Substitutions in a minibinder against cytochrome c

The target was cytochrome c from Bacteroidota.

Target sequence: MKYLQLALLLFTIFGCSNNDQKPSTTPEAPQSAAAAQLEEGEHLFKINCAQCHMPAKDFAAPALAAVEKRWANKSLLYEFVRNSQEVIKKDKYAADLFEKWKQAPMLPFEDLTNAEIDAIFAYCNSVAPRQ

Starting binder sequence: SKYLKMKFENMMIAGNNLVDRYKEGDESVEPEDLVIRYGKLAQSLSEISKDDPDYEEFLKSLEAFEEKVVKIVAAQ

Backbone model:
Amino acid sequence: MKYLQLALLLFTIFGCSNNDQKPSTTPEAPQSAAAAQLEEGEHLFKINCAQCHMPAKDFAAPALAAVEKRWANKSLLYEFVRNSQEVIKKDKYAADLFEKWKQAPMLPFEDLTNAEIDAIFAYCNSVAPRQ
Amino acid sequence: SKYLKMKFENMMIAGNNLVDRYKEGDESVEPEDLVIRYGKLAQSLSEISKDDPDYEEFLKSLEAFEEKVVKIVAAQ
Repeated sequence: MKYLQLALLLFTIFGCSNNDQKPSTTPEAPQSAAAAQLEEGEHLFKINCAQCHMPAKDFAAPALAAVEKRWANKSLLYEFVRNSQEVIKKDKYAADLFEKWKQAPMLPFEDLTNAEIDAIFAYCNSVAPRQ
Repeated sequence: SKYLKMKFENMMIAGNNLVDRYKEGDESVEPEDLVIRYGKLAQSLSEISKDDPDYEEFLKSLEAFEEKVVKIVAAQ
């Protein structure tokens, strides 16, 4: 009993000396295009996609991680994101996907650029479990 | 607005499909996923004006969806 009380009284702190004026000497995240892309992708995913998609799990719609590897033509994937209903009319894989998901409609996103769509995919890829 | 109503309608179709997948034994759909879906549907409806002439129909659809989810969760 005595040693427990004594130890409490003498142990003040490890002094996380918050005066580390050297955050610049630790490796920090650079102001990289890649970090900016992931941040933009997360934002765009949350406001446009998260109602139906999860990055790594099938939900109301398919998981988006590695989606660009599932499409033979990435240009067609961009068109699908912008207007899935038009692509379904002309592409067998898109039509089969629509049927597999019980014809659940996806909203058009005609204002998304290829770079914004790439950012969404990069975000989803970044949060997926590694194989 | 027309966009917000189309969003709710599309989410309801996909949500009912999610319930159907669960009932069909799709192991990738968990009861928690259905609760999450209900929350997203409720948020979508909250963005639509209560003065919209379709609001009551949407509310009834949301309530019917909630009933399905409650029955599934209660059976766990």

Nobody measured binding here, and every structure and outcome below is a computational prediction.

The first design put N17->A/E30->Y into the starting binder, and probably left it binding far less tightly. Binder N17 had hydrogen-bonded to the backbone of target W101 and K102, while binder E30, in a loop, had formed a salt bridge with target K57. Neither new side chain could make those bonds, but the variant could not be placed reliably on the target, and the blame could not be divided. The starting binder remained the template, meaning the best design so far, on which the next was built.

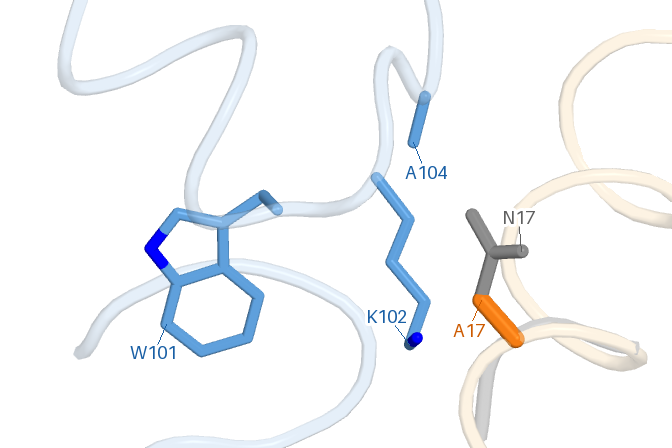
N17->A near target W101, K102 and A104, with the variant overlaid on the earlier pose (old side chain gray, new one orange, target residues blue). These views use one predicted model apiece and draw its polar contacts as dashes; the discussion ignores those that don't recur across predictions.

Built into the template, E24->Q loosened predicted binding. Binder E24, on helix 1, had paired with target K102. Glutamine is nearly the same size but neutral, so the lost salt bridge was the likely cause, although there was no dependable model of the complex to confirm it.

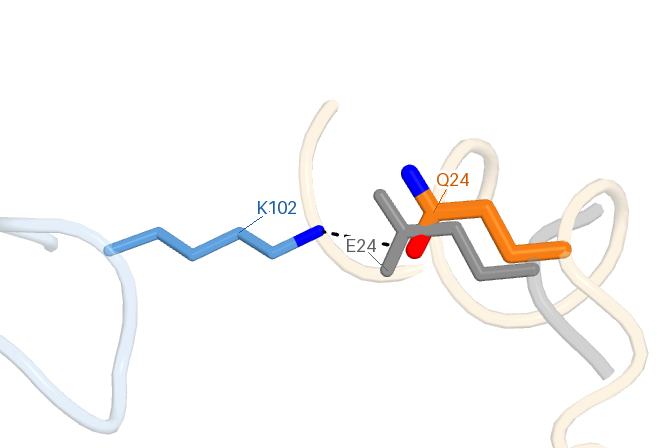
E24->Q beside target K102.

S44->A left the binder's modelled hold looser than the template's. Binder S44, on helix 2, had no consistent contact with the target, and the alanine variant's docking was uncertain. The contacts did not explain this loss.

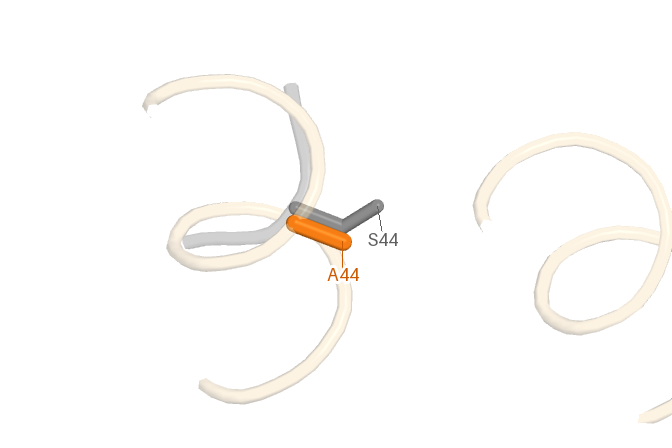
S44->A, with no target residue near enough to draw.

The E66->K design was compared with the template, and its predicted binding was much worse. Binder E66, on helix 3, had not steadily engaged the target either, and no clear binding mode emerged with lysine. Reversing the charge may have disturbed the binder's own helices or its overall electrostatics, but that is conjecture.

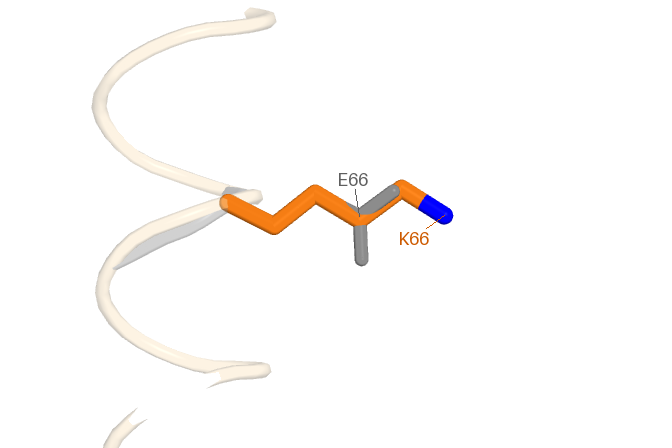
E66->K overlaid on the earlier pose, with no target residue in drawing range.

With M6->H, the binder was expected to bind far less tightly. Binder M6, on helix 1, had rested against target L107. The variant's placement was unreliable, but a stiffer, more polar histidine plausibly made a poor partner for leucine compared with flexible, greasy methionine.

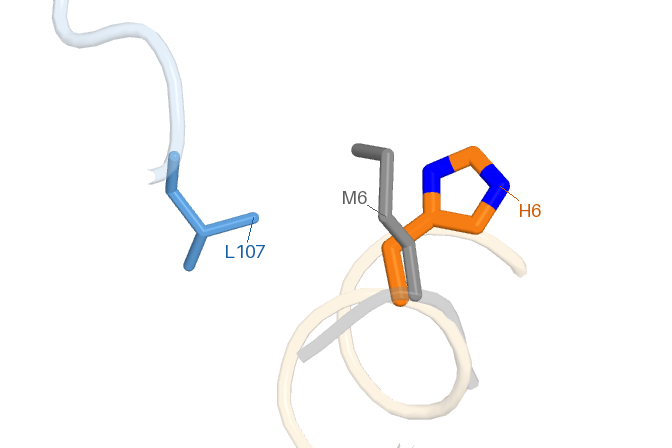
M6->H beside target L107.

Introducing K40->F roughly preserved predicted binding. Binder K40, on helix 2, had hydrogen-bonded to the backbone of target A50 and lain against target Q51 and F59. Phenylalanine gave up the bond but packed against the same residues, and binder I13 picked up contact with target A104. The added packing apparently offset the lost bond. With no clear gain, the template kept K40.

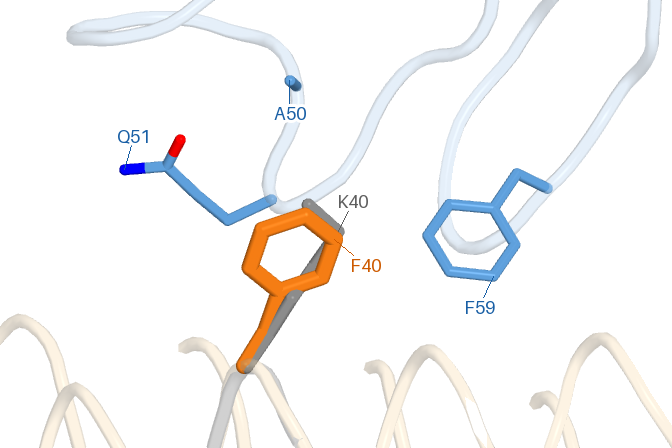
K40->F among target A50, Q51 and F59, with the old binder overlaid on the new pose.

Y22->F made the computed hold on the target tighter. Neither ring at this helix 1 position touched the target consistently, so the contacts offered no explanation. Removing the hydroxyl may have suited the binder's internal packing. This design became the template.

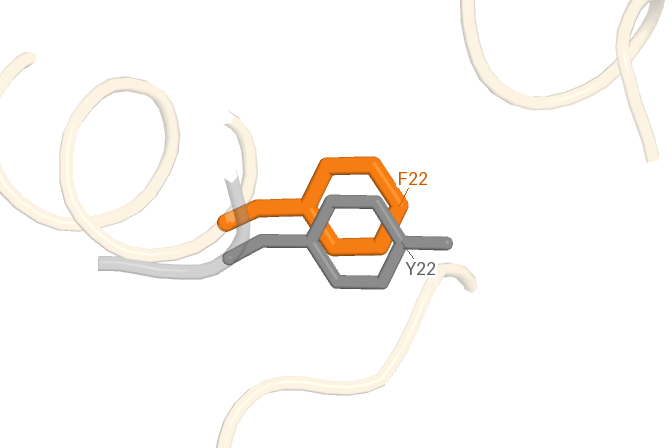
Y22->F, with no target residue close enough to show.

Set against the new template, the E24->H design was predicted to bind much worse. Histidine, mostly uncharged, could not reproduce the salt bridge from binder E24 to target K102, and no trustworthy complex resulted. Together with the glutamine result, this suggested that the position needed a negative charge, and that polarity alone was insufficient.

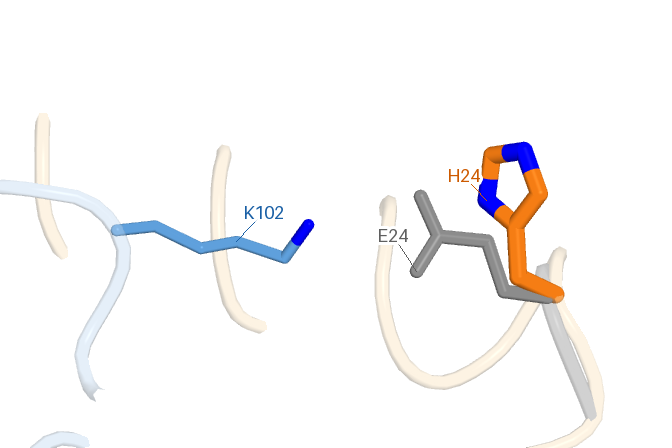
E24->H beside target K102, overlaid on the earlier pose.

N17->A, this time alone, probably left the binder binding less tightly. In this template, binder N17 touched target K102 and hydrogen-bonded to its backbone. Alanine kept the touch and lost the bond, which pointed to the amide as the useful part. The drop was smaller than with N17->A/E30->Y, hinting that the E30 substitution had also hurt, though the templates differed.

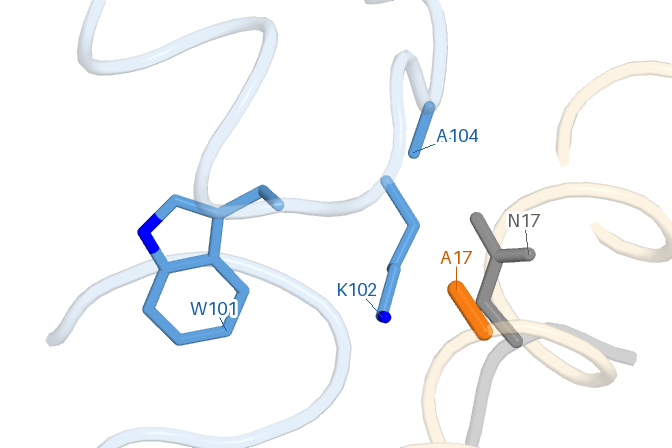
N17->A near target W101, K102 and A104.

Placed in the template, D33->Q sharply weakened modelled binding. Binder D33, on helix 2, had formed a salt bridge with target K57 while sitting against target F59. The variant had no convincing docked arrangement. Presumably the longer, neutral glutamine lost the attraction to the lysine, and it may also have fitted less well beside the ring.

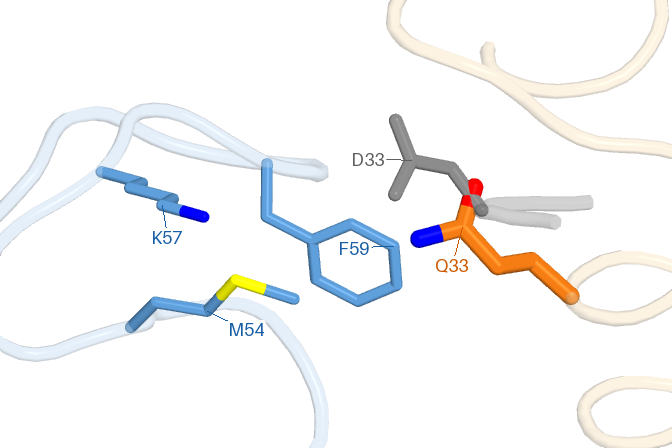
D33->Q with target M54, K57 and F59.

R21->E left the predicted grip far looser. Binder R21, on helix 1, had linked separate stretches of the target, donating a hydrogen bond to the F59 backbone and leaning on W101. Glutamate is shorter and cannot donate that bond, and it would add negative charge near binder E24. Any of these could have mattered, since the new complex was too uncertain to inspect.

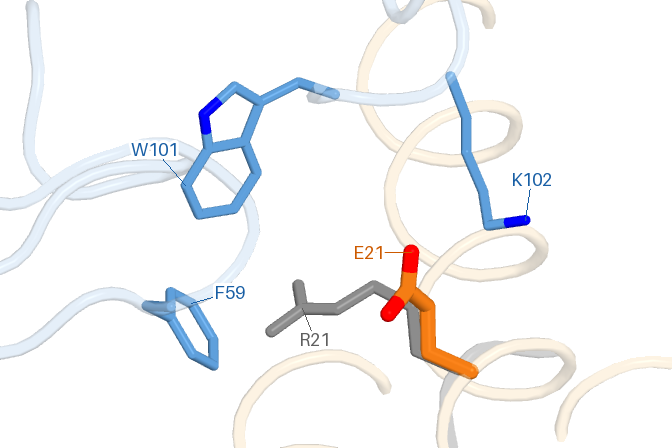
R21->E near target F59, W101 and K102, overlaid on the earlier pose.

For the I13->D design, computed binding came out much worse than the template's. Binder I13, on helix 1, had packed against target P105. No reliable structure was obtained, but aspartate is costly to remove from water, and a nonpolar proline ring would likely offer it nothing in return.

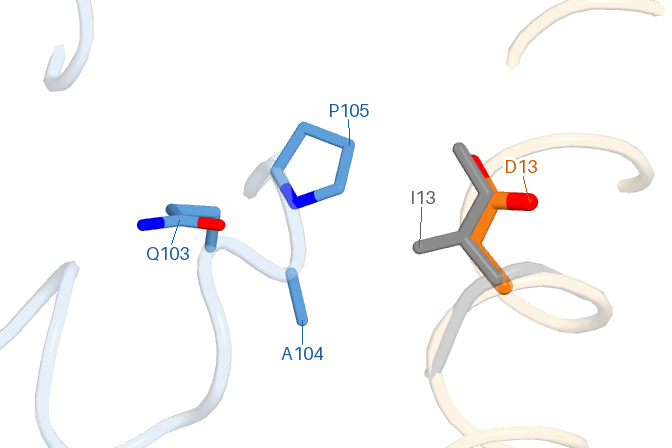
I13->D near target Q103, A104 and P105, overlaid on the earlier pose.

R21->M/D33->E most likely left the binder binding far more weakly. Methionine could not replace the hydrogen bond from binder R21 to the target F59 backbone. Glutamate kept the charge of binder D33 but lengthened its reach, possibly misaligning it with target K57. The binding mode was unresolved, and neither substitution was tried alone, so either or both could have been responsible.

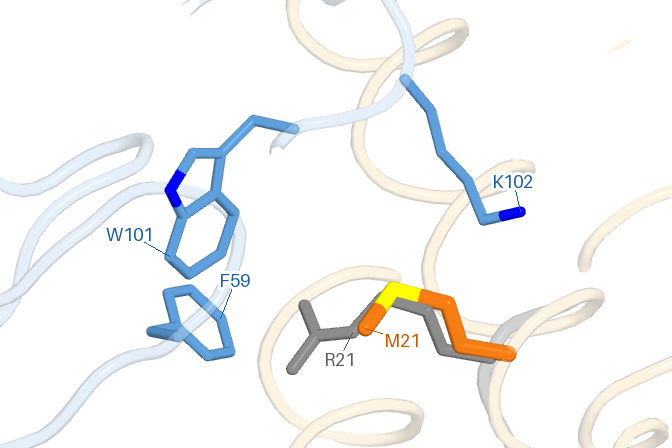
R21->M near target F59, W101 and K102, overlaid on the earlier pose.

Engineered into the template, Y3->R/N10->Y greatly tightened predicted binding. Both positions lay on helix 1. Binder Y3 had rested on target L107, whereas R3 hydrogen-bonded to the backbone of target P108. Binder N10 had reached only target P105, whereas Y10 spread across P105, M106 and L107. A broad aromatic ring plausibly suited that hydrophobic loop, with arginine anchoring its end, but the gain belonged to the pair. Both joined F22 in the template.

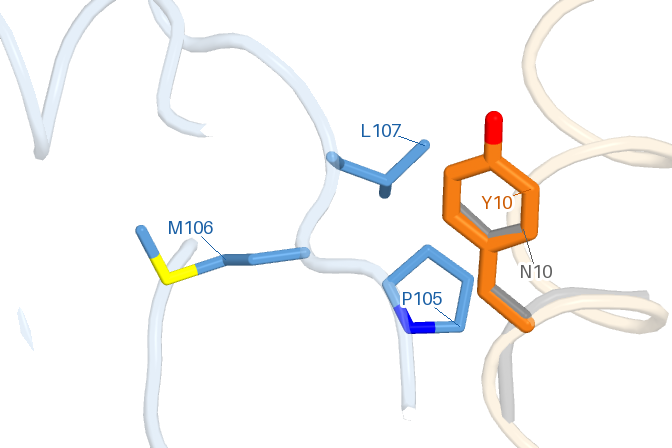
N10->Y against target P105, M106 and L107.

Y10->R made the modelled hold far looser than that of the updated template. The binder lost the ring that had covered target P105, M106 and L107, and could no longer be positioned with confidence. A charged side chain seemed ill suited to this patch. Binder R3 did not rescue the design, although that did not reveal how the earlier gain had been shared.

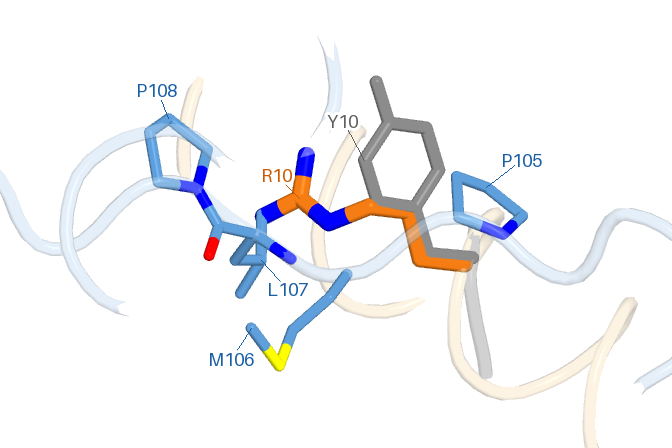
Y10->R near target P105, M106, L107 and P108, overlaid on the earlier pose.

The R37->M design was weighed against the template, and its predicted binding was better. Binder R37, on helix 2, had hydrogen-bonded to the backbone of target Q51 and contacted target F59. Methionine dropped the bond, stayed on F59 and also reached target A60. A neutral, flexible chain probably suited this nonpolar spot well enough to outweigh the bond. M37 was carried forward.

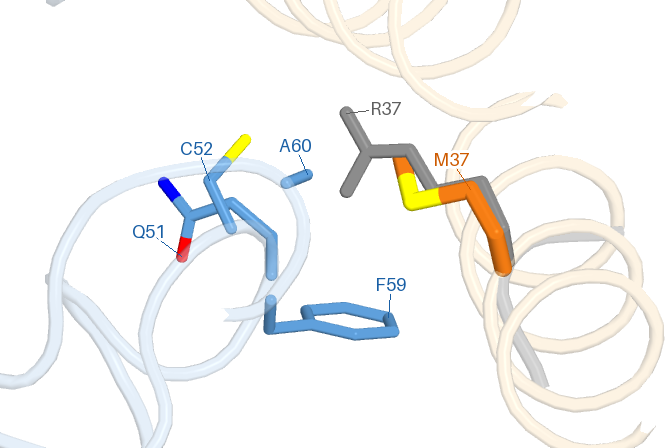
R37->M among target Q51, C52, F59 and A60.

With M37->W/K40->E, the binder was expected to bind much less tightly. Tryptophan retained target F59 and A60 and added Q51 and C52, while binder L18 gained contact with target A60. Glutamate, however, only grazed target Q51, losing the lysine's bond to the target A50 backbone and its packing against F59. Elsewhere, binder R21 came off target W101, binder D33 lost its salt bridge to target K57, and binder I36 parted from target M54. The bulky ring may have shifted the interface, or the charge reversal may have released it, and the design could not distinguish these. Extra local contact was no guarantee of a better whole.

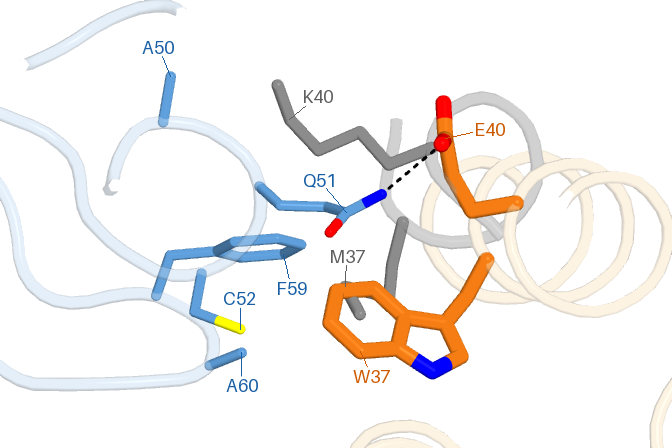
M37->W/K40->E with target A50, Q51, C52, F59 and A60.

The best design overall carried Y3->R/N10->Y/Y22->F/R37->M. Its interface was modelled with confidence, and it was predicted to bind far better than the starting binder.

Final binder sequence: SKRLKMKFEYMMIAGNNLVDRFKEGDESVEPEDLVIMYGKLAQSLSEISKDDPDYEEFLKSLEAFEEKVVKIVAAQ

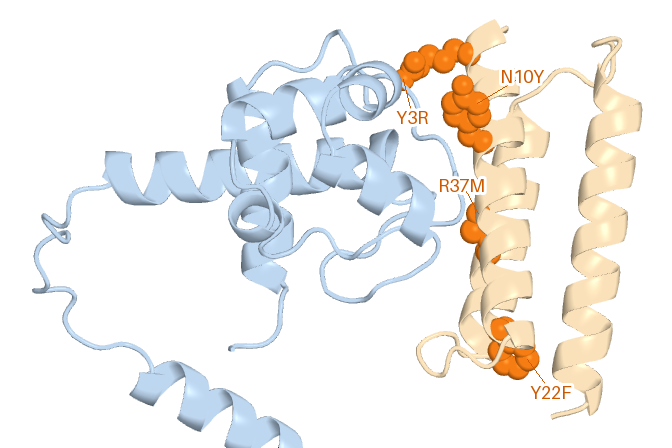
The whole final complex, with the target pale blue, the binder pale orange and side chains that differ from the start as orange spheres.

Overall, the predictions favored nonpolar cover for the target's exposed hydrophobic loops. Along target P105 to L107, that meant methionine at binder position 6, isoleucine at 13 and tyrosine at 10, the last introduced together with an arginine at 3 that reached the target P108 backbone. Around target F59, it meant a flexible methionine at binder position 37, alongside L18 and I36, which were never varied. Binder position 40 accepted lysine or phenylalanine, and phenylalanine was preferred to tyrosine at 22 despite having no steady target contact.

The predictions also favored keeping the polar anchors: binder N17 and R21 for hydrogen bonds to the target backbone, and acidic side chains facing the target's lysines, with binder E24 at K102 and binder D33, and less certainly E30, at K57. They argued against neutralizing those acids, putting polar or charged residues at binder positions 6, 10 or 13, and combining tryptophan at 37 with glutamate at 40. Even binder S44 and E66, outside the steady interface, were better left as they were than given the substitutions tried.